# A nanobody against a DUF4262 domain-containing protein

The surface this nanobody covers is a patch of helix and neighbouring loops, where hydrophobic side chains lie among charged ones. It belongs to a DUF4262 domain-containing protein from Methylobacteriaceae. All structures and outcomes here are computed predictions, not laboratory measurements.

Target sequence: MADRLRREHDNAQRPIGIRSFENEDGRWAHTVGLIDHGMPELMVTGLDRDTGVAVLRKATQDIIDRSGAVDGDVSDRIADRSVMFRALPLERAGRYAMEAANRAPSQFHALQVVWPDGEGHFPWMPGCDPDVARAQAVIADLDPPSAGYAPRPF

Starting nanobody: QVQLQESGGGLVQAGGSLRLSCAASGSTISTYRMGWYRQAPGKEREFVAGISSSGSTNYADSVKGRFTISRDNDTVYLQMNSLKPEDTAVYYCAAKRRSDSLGGFYLIYWGQGTQVTVSS

Structure prediction before any mutation:
């Protein structure tokens, strides 16, 4: 009994959950448990609940497959257009992803999955649909990615 | 959460036929646009055939007249006739769901793929 329980504990999965919120402050979702795999937590804003959860599930699998992500990384595996991972300021990330921040306060960090408008413009680009930019401005820094951002792959 | 599983791949001689199936689980896909894509080693994944929720079909020029896509509730089929060695590839089932909020993008769900090998 004790040896089997010890073995089961040693083989316990490190689950990754998704929490979703919708209130007068907006709509967002975030992961909980990616930090246990040595990866940033993920957040998405401005999407309906089902779409936001689906985006985060796909983004989670994508960063697991690539062994992580950093500010400015692009994914083509989630939707019919590229999305970008953007580093969240720690204080702001903790405010919106409180459960994740409380789970691993010294290790917590997060990326926002930023989605573009119908023309492929991200919030920091000229000509981005103002509603798309506004839906994502509360959490992510709207400045361009830091120097060294590569042009869109393909 | 849509999960797609392809089956029916294998080894076949040129001129032969295969029928691929794609079963969906975890969610209803009756309103999704479905399709088949393929990827040969060292090449980009390319569109093969698509079918809308209403049954409208479209095909890549390279397979027109030889391949037929069809659907039945939560299953999609690709009948492949007159197979050629250049049809050798991993074939992927895909489902597209419109996210239809501010962004207007489609979420794409991919299957695991099934190998089709056509020998000369």
């Amino acid at each position: 009994m004790a040896d089997r329980l010890r073995r089961e504990h040693d083989n316990a999965q490190r689950p990754i959950g998704i929490r979703s919120f919708e209130n007068e402050d907006g709509r967002w979702a975030h992961t909980v448990g990616l930090i246990d795999h040595g990866m940033p937590e993920l957040m998405v804003t401005g999407l309906d609940r089902d779409t936001g959860v689906a985006v985060l599930r796909k983004a989670t699998q994508d960063i697991i497959d690539r062994s992580g992500a950093v500010d400015g990384d692009v994914s083509d595996r989630i939707a019919d257009r590229s999305v970008m991972f953007r580093a969240l300021p720690l204080e702001r990330a903790g405010r919106y992803a409180m459960e994740a921040a409380n789970r691993a306060p010294s290790q917590f960090h997060a990326l926002q999955v930023v989605w573009p408008d119908g023309e492929g413009h991200f919030p920091w680009m000229p000509g981005c649909d103002p509603d798309v930019a506004r839906a994502q401005a509360v959490i992510a820094d709207l400045d361009p990615p830091s120097a060294g951002y590569a042009p869109r792959p393909f | 959460q849509v999960q797609l599983q392809e089956s029916g791949g294998g080894l076949v001689q040129a001129g032969g036929s295969l029928r691929l199936s794609c079963a969906a689980s975890g969610s209803t896909i009756s309103t999704y646009r479905m399709g088949w894509y393929r990827q040969a080693p060292g090449k980009e994944r390319e569109f093969v055939a698509g079918i809308s929720s209403s049954g409208s079909t479209n095909y890549a020029d390279s397979v027109k007249g030889r391949f037929t896509i069809s659907r039945d509730n939560d299953t999609v089929y690709l009948q492949m006739n007159s197979l050629k060695p250049e049809d050798t590839a991993v074939y992927y089932c895909a489902a597209k769901r419109r996210s239809d909020s501010l962004g207007g993008f489609y979420l794409i769900y991919w299957g695991q793929g099934t190998q089709v090998t056509v020998s000369s």

Numbering is sequential along each chain and follows no antibody scheme. The starting binder engages through its CDR3 loop, where every mutation below lies. Each round mutates the best design so far, called the reference, and is compared with it.

## Along the CDR3 loop

Q: G104 makes a backbone hydrogen bond to target R81, and Y109 grazes target A54 and K58. Do G104→T and Y109→V give the target a stronger partner?

A: No, a weaker one is predicted, with no reliable binding pose. The loop may need glycine's flexibility or tyrosine's ring, but the pair cannot show which.

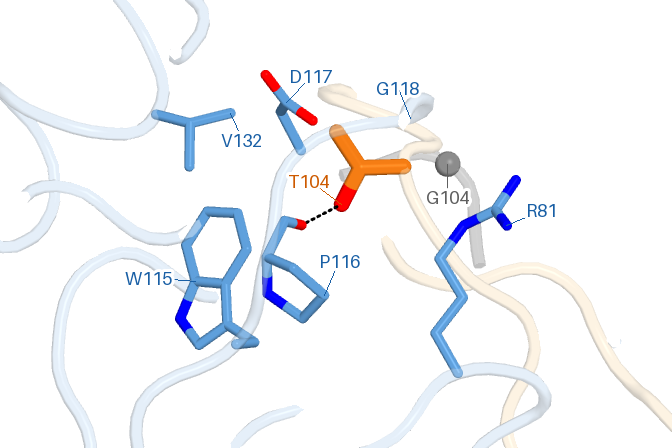
G104→T, with the old residue in gray, the new in orange, and target residues including R81 and W115 in blue. Only one of the repeated predictions is pictured each time, with dashes for its possible hydrogen bonds; the text follows the consensus of the predictions, so the two can differ.

Q: I108 rests against target A79 and D80, and its backbone hydrogen-bonds to target K58. What does I108→H do to the interaction?

A: It loosens the modelled interaction and leaves the binder's placement uncertain. Polar histidine probably substitutes poorly for a hydrophobic side chain here.

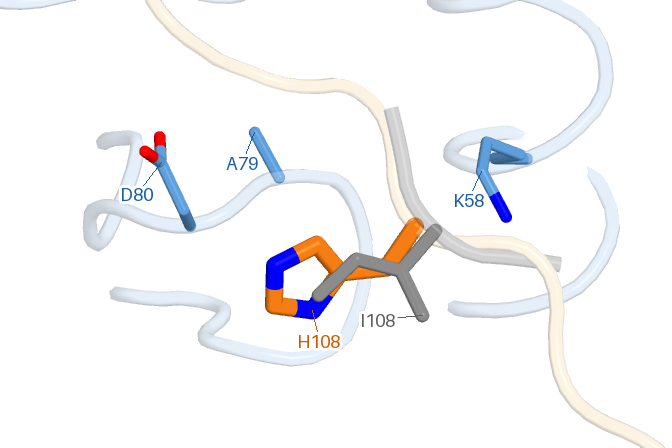
I108→H beside target K58, A79 and D80.

Q: D100 has no consistent contact with the target. Following D100→G, how does the binder compare with the reference?

A: It is predicted to bind better and becomes the reference. G100 makes no lasting contact either, but the binder's S99 gains a backbone hydrogen bond to target T51. Meanwhile, F105 leaves target T51 and I108 leaves target D80. The benefit looks indirect, perhaps from a more flexible loop or the removal of a charge.

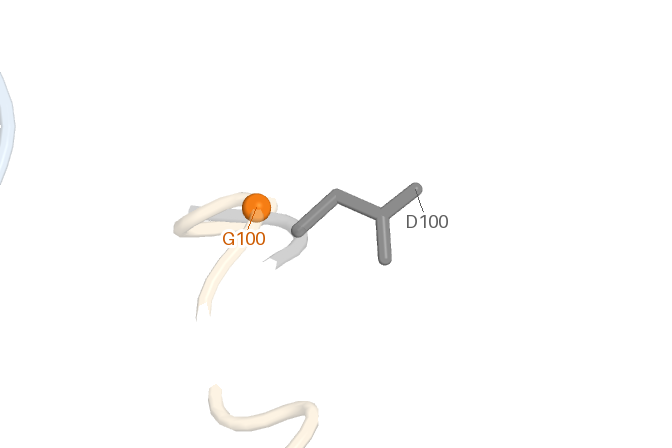
D100→G, with no target residue close enough to draw.

Q: L107 lightly brushes target T51, A54, V55, K58, I78 and A79. Does L107→E make a stronger partner?

A: No, a far weaker one is predicted, without a dependable pose. These surroundings are largely nonpolar, so a carboxylate would probably shed water with little compensation.

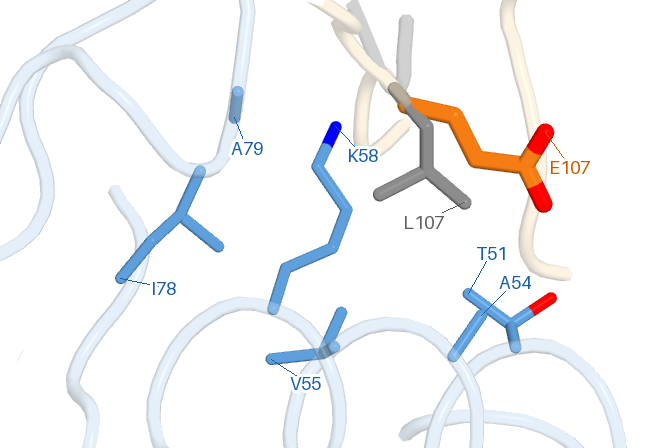
L107→E among target residues including A54, V55, K58 and I78.

Q: R97 skims target D50, T51 and A54, while G103 shares a backbone hydrogen bond with target G118. What do R97→Y and G103→M do to the interaction?

A: They loosen it in the prediction, and no clear pose emerges. A side chain at 103 may crowd the loop, though neither mutation is tested alone.

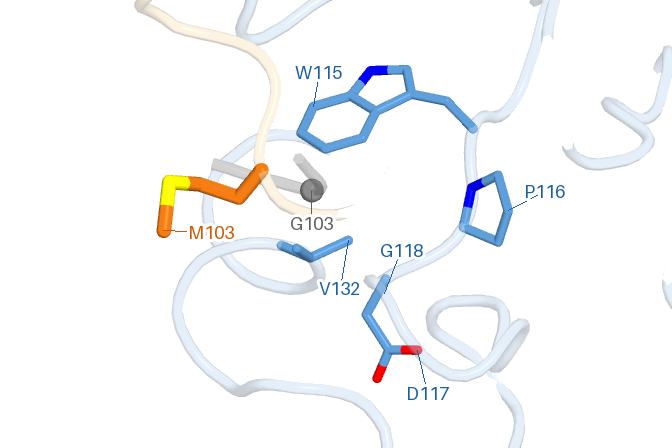
G103→M near target W115, G118 and V132.

Q: Y109 now lies against target K58. Following Y109→A, how does binding compare?

A: It is predicted to be far worse, and the binder cannot be placed reliably. The ring likely shelters the hydrocarbon stem of the lysine, which would also fit the earlier loss with valine here.

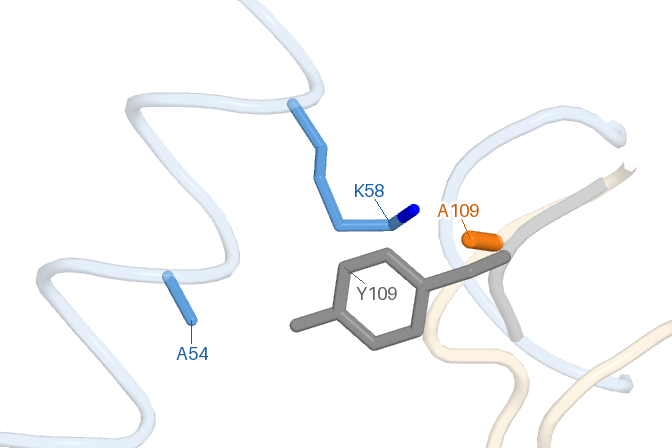
Y109→A, laid onto the earlier design's pose, beside target A54 and K58.

## The loop tip, facing target T51, D80 and W115

Q: F105 contacts target L47, A79 and W115. Does F105→L give the target a stronger partner?

A: Yes, a far stronger one is predicted, and it becomes the reference. L105 nestles against target A79, R81, W115 and P116. The binder's S101 now meets target L47, its framework Y37 reaches target F154, and S99 bonds to target T51 by its side chain instead of its backbone. The smaller leucine seems to let the whole loop settle differently.

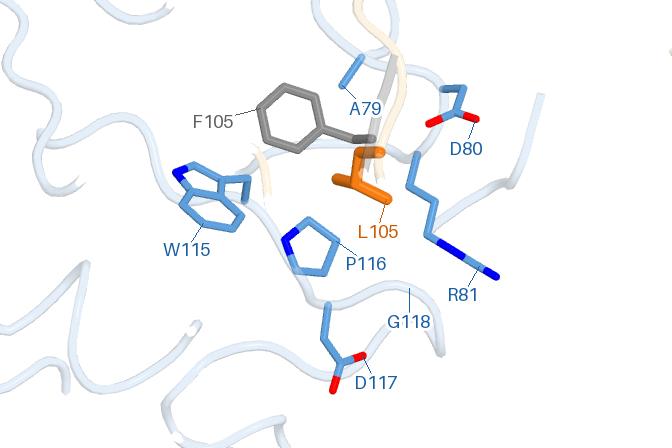
F105→L among target residues including A79, R81, W115 and P116.

Q: S99 touches and hydrogen-bonds to target T51. What does S99→N do to the interaction?

A: It loosens the computed interaction. N99 keeps those contacts, but the binder's S101 loses its contact with target L47 and its bond to the backbone of target D48. The longer side chain may nudge that neighbour out of position.

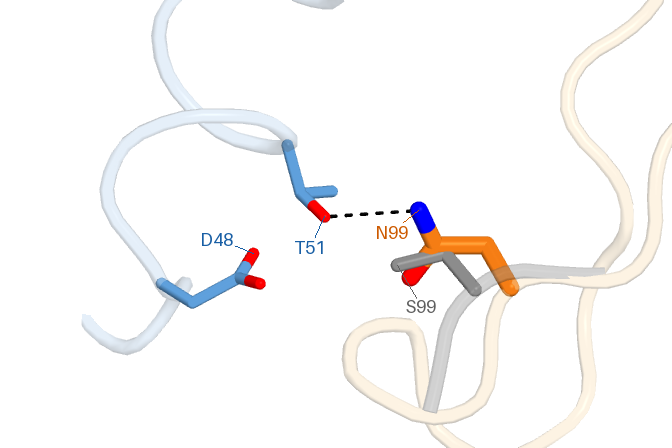
S99→N beside target D48 and T51.

Q: L102 leans on target L47 and W115. Following L102→V, how does the binder compare with the reference?

A: It is expected to bind worse. V102 keeps target W115 but trades L47 for D131 and V132. The binder's G103 and G104 gain backbone bonds to target R81, while S101 loses its hold on target L47 and the D48 backbone. Valine may be too short to anchor the loop on that side.

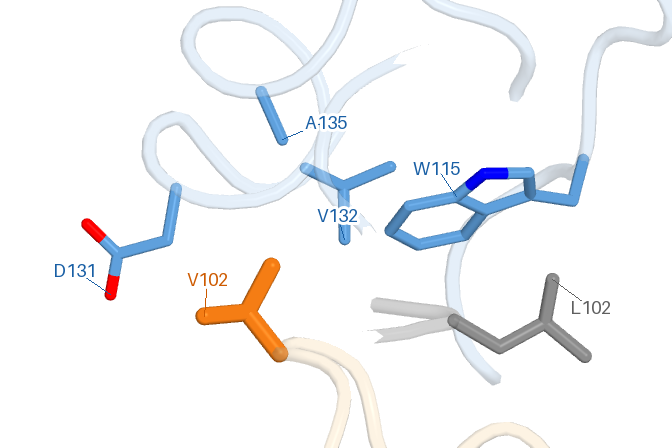
L102→V, with the old binder laid onto the new pose, near target W115, D131 and V132.

Q: Y106 lies against target D80 and hydrogen-bonds to it through its own backbone. Does Y106→K make a stronger partner?

A: No, the predicted partner is weaker. K106 keeps those contacts, yet no salt bridge appears, and the binder's L102 slips off target L47 and W115. Tyrosine may help shape the loop, and placing opposite charges together does not guarantee a gain.

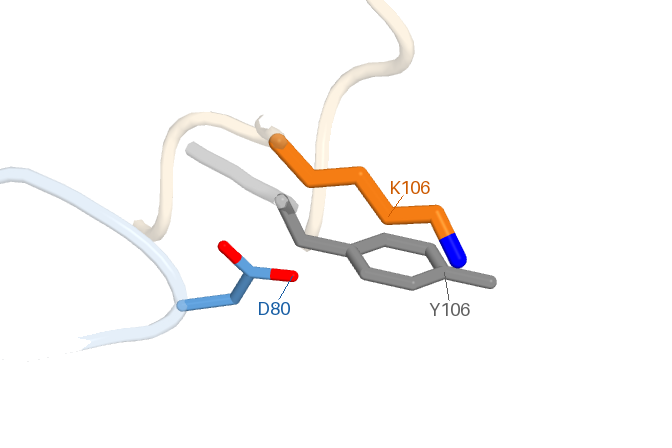
Y106→K beside target D80.

Q: S99 hydrogen-bonds to target T51, while S101 touches target L47 and bonds to the backbone and side chain of target D48. What do S99→R and S101→A do to the interaction?

A: They loosen it greatly in the prediction. R99 only grazes target D50 and T51, and A101 still touches target L47 but has no hydroxyl to offer D48. Losing the serines' hydrogen bonds is the likely cost, though their shares cannot be separated.

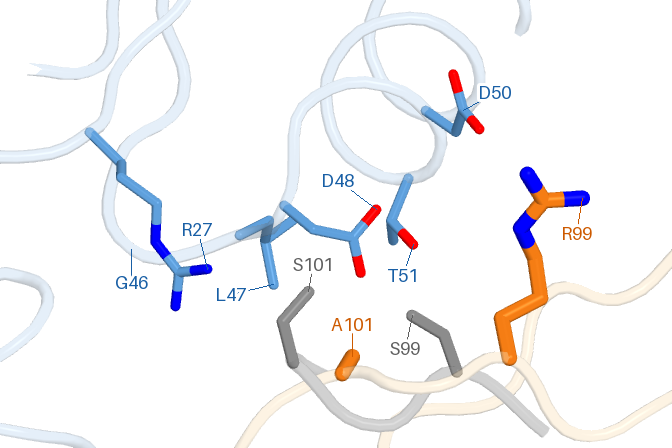
S99→R and S101→A near target L47, D48, D50 and T51.

Q: R97 now makes no persistent contact, and L102 meets target L47 and W115. Following R97→E and L102→F, how does binding compare?

A: It is predicted to be better, and both mutations enter the reference. E97 makes no regular contact, whereas F102 spans target L47, T51, V55, A79 and W115, and the binder's S101 draws against target D48. The ring plausibly fills this hydrophobic patch more completely, although the charge reversal could also contribute.

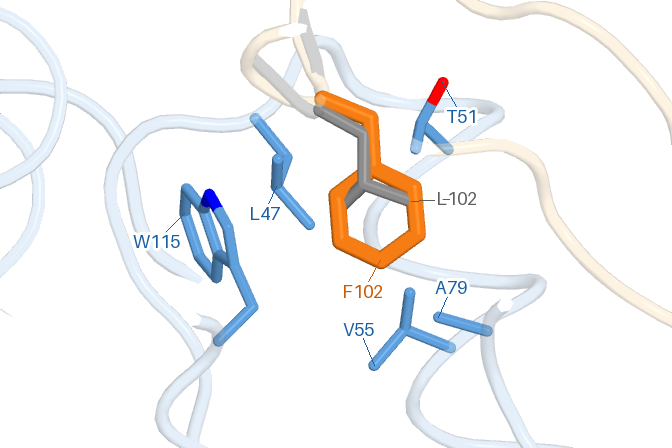
L102→F among target L47, T51, V55, A79 and W115.

Q: L105 sits against target R81, W115 and P116. Does the reversal L105→F give the target a stronger partner?

A: No, a far weaker one is predicted. F105 keeps target R81 and W115 but loses P116, and the binder's S99 and F102 both part from target T51. Leucine is thus favored with either leucine or phenylalanine at 102, suggesting that a ring at 105 is too bulky.

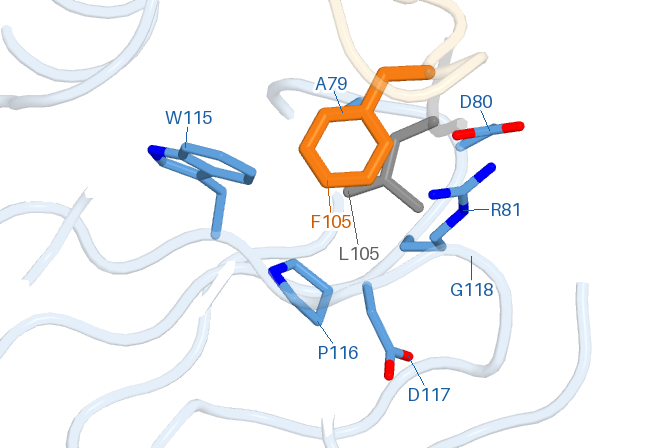
L105→F near target R81, W115 and P116.

Q: S101 tucks against target L47 and D48, hydrogen-bonding to the latter. What does S101→R do to the interaction?

A: It sharply loosens the modelled interaction. R101 finds no stable contact despite the acidic residues nearby, and the binder's S99 loses target T51. The site appears to suit a small hydroxyl better than a long, charged chain.

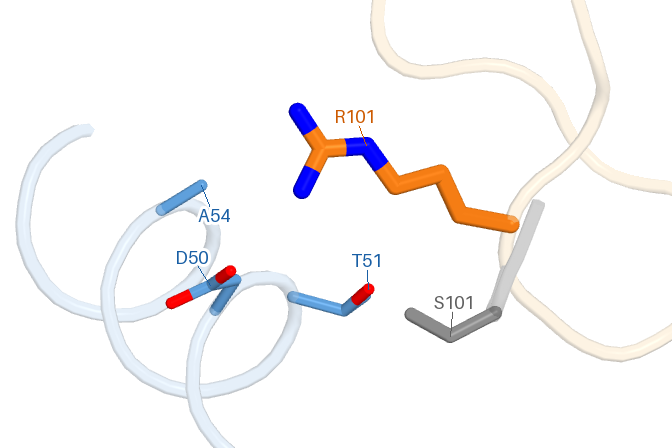
S101→R, with the old binder laid onto the new pose, near target D50, T51 and A54.

## The loop tip and its flank along target I78

Q: F102 covers the hydrophobic patch, while I108 touches target I78 and A79 and makes backbone bonds to target K58 and I78. Following F102→M and I108→F, how does the binder compare?

A: It is predicted to bind worse. F108 adds contacts with target R77, D80 and F154, but M102 gives up target T51 and A79. The binder's R45 also approaches target R77, another positive charge. Thinner coverage of the patch or this repulsion may outweigh the added contacts.

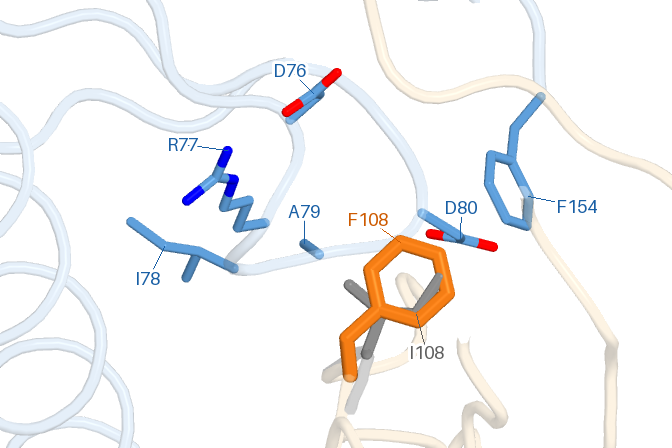
I108→F near target R77, I78, A79, D80 and F154.

Q: G103 brushes target W115, D117, G118 and V132, and Y106 holds target D80. Do G103→Y and Y106→K make a stronger partner?

A: No, the computed partner is far weaker. Y103 meets target W115, D131 and V132 and makes a backbone bond to target R81, while K106 keeps target D80. However, the binder's S99 loses target T51, and its R45 again nears target R77. The loop may be displaced, but Y106→K was unfavorable alone, so the tyrosine's share is unclear.

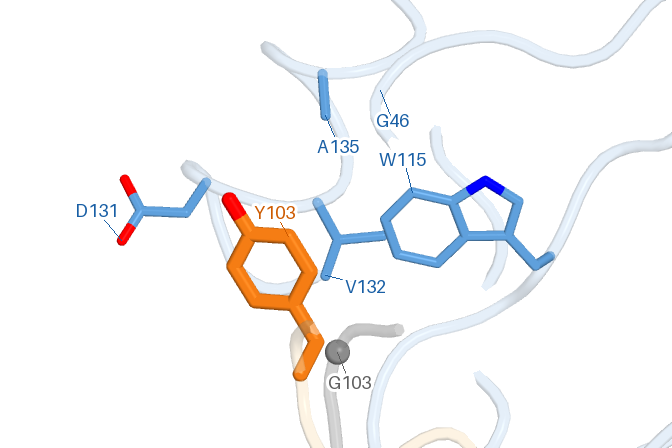
G103→Y near target W115, D131 and V132.

Q: L105 contacts target R81, W115 and P116, and I108 lies along target I78 and A79. What do L105→K and I108→L do to the interaction?

A: They are predicted to loosen it greatly, leaving no trustworthy pose. Lysine beside the positive target R81 is a plausible cause, though the changed branching at 108 may matter too.

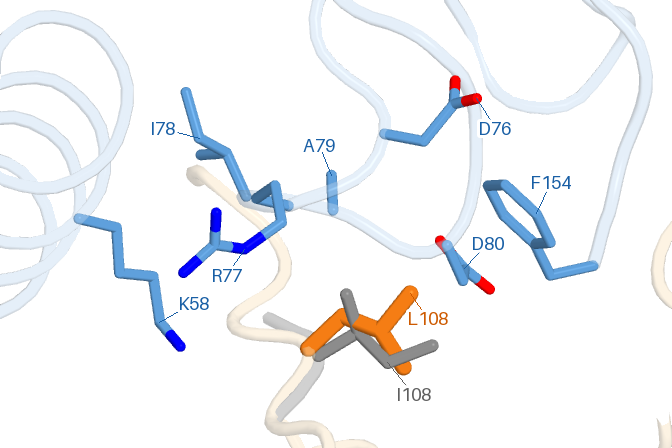
I108→L, laid onto the earlier design's pose, near target K58, I78 and A79.

Q: S101 touches target L47 and hydrogen-bonds to target D48. Following S101→H, how does binding compare with the reference?

A: It is predicted to be far worse, and the pose shifts. H101 bonds to target T51 instead, the binder's S99 loses that partner, and F102 leaves target L47. Histidine apparently cannot reproduce serine's close fit.

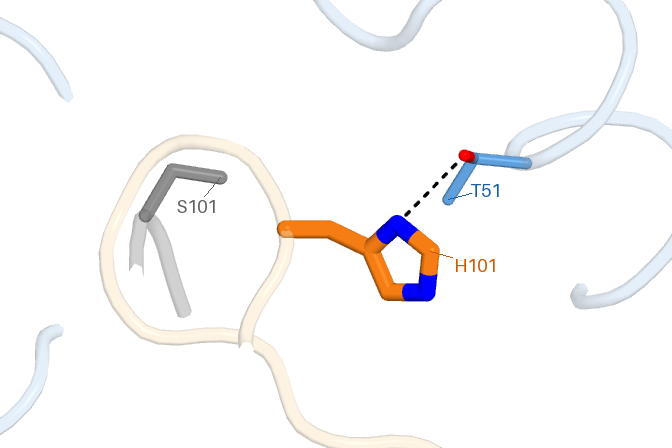
S101→H, with the old binder laid onto the new pose, beside target T51.

## The whole interface

The best design carries R97→E, D100→G, L102→F and F105→L. It is predicted to bind far better than the start, with moderate confidence in the modelled interface.

Final nanobody: QVQLQESGGGLVQAGGSLRLSCAASGSTISTYRMGWYRQAPGKEREFVAGISSSGSTNYADSVKGRFTISRDNDTVYLQMNSLKPEDTAVYYCAAKERSGSFGGLYLIYWGQGTQVTVSS

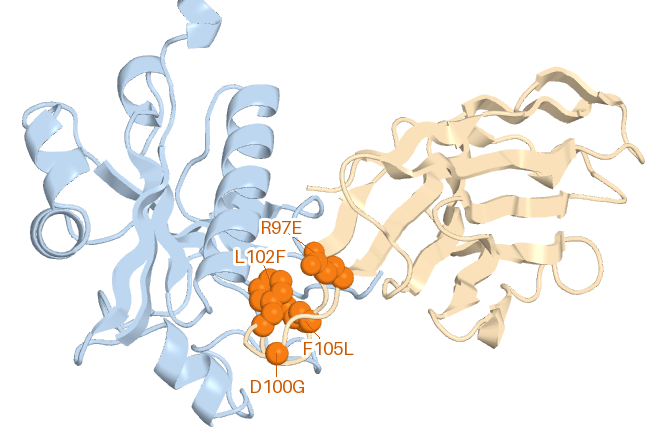
The final complex, with the target in pale blue, the binder in pale orange, and side chains that differ from the start as orange spheres.

The predictions favor a binder with phenylalanine at 102, spread over target L47, V55, A79 and W115, and the smaller leucine at 105, against target R81, W115 and P116. They favor serines at 99 and 101, hydrogen-bonded to target T51 and D48 respectively, with glycine between them. The binder's E97 and F102 arrived together, so their separate contributions remain unknown.

Further along the binder, the predictions favor Y106 against target D80, hydrophobic L107 and I108 by target A54 and I78, and the Y109 ring on target K58. Around the edge of the model, the binder's Y37, K96 and W110 meet target F154, and its E44 forms a salt bridge with target R152, though none of these was varied.

The predictions advise against enlarging the serines, shortening 102, restoring the ring at 105, shrinking 109, or putting charged or polar replacements at 106 through 108. Lysine at 105 and replacements for the glycines at 103 and 104 also look unfavorable, though they appear only in paired mutations.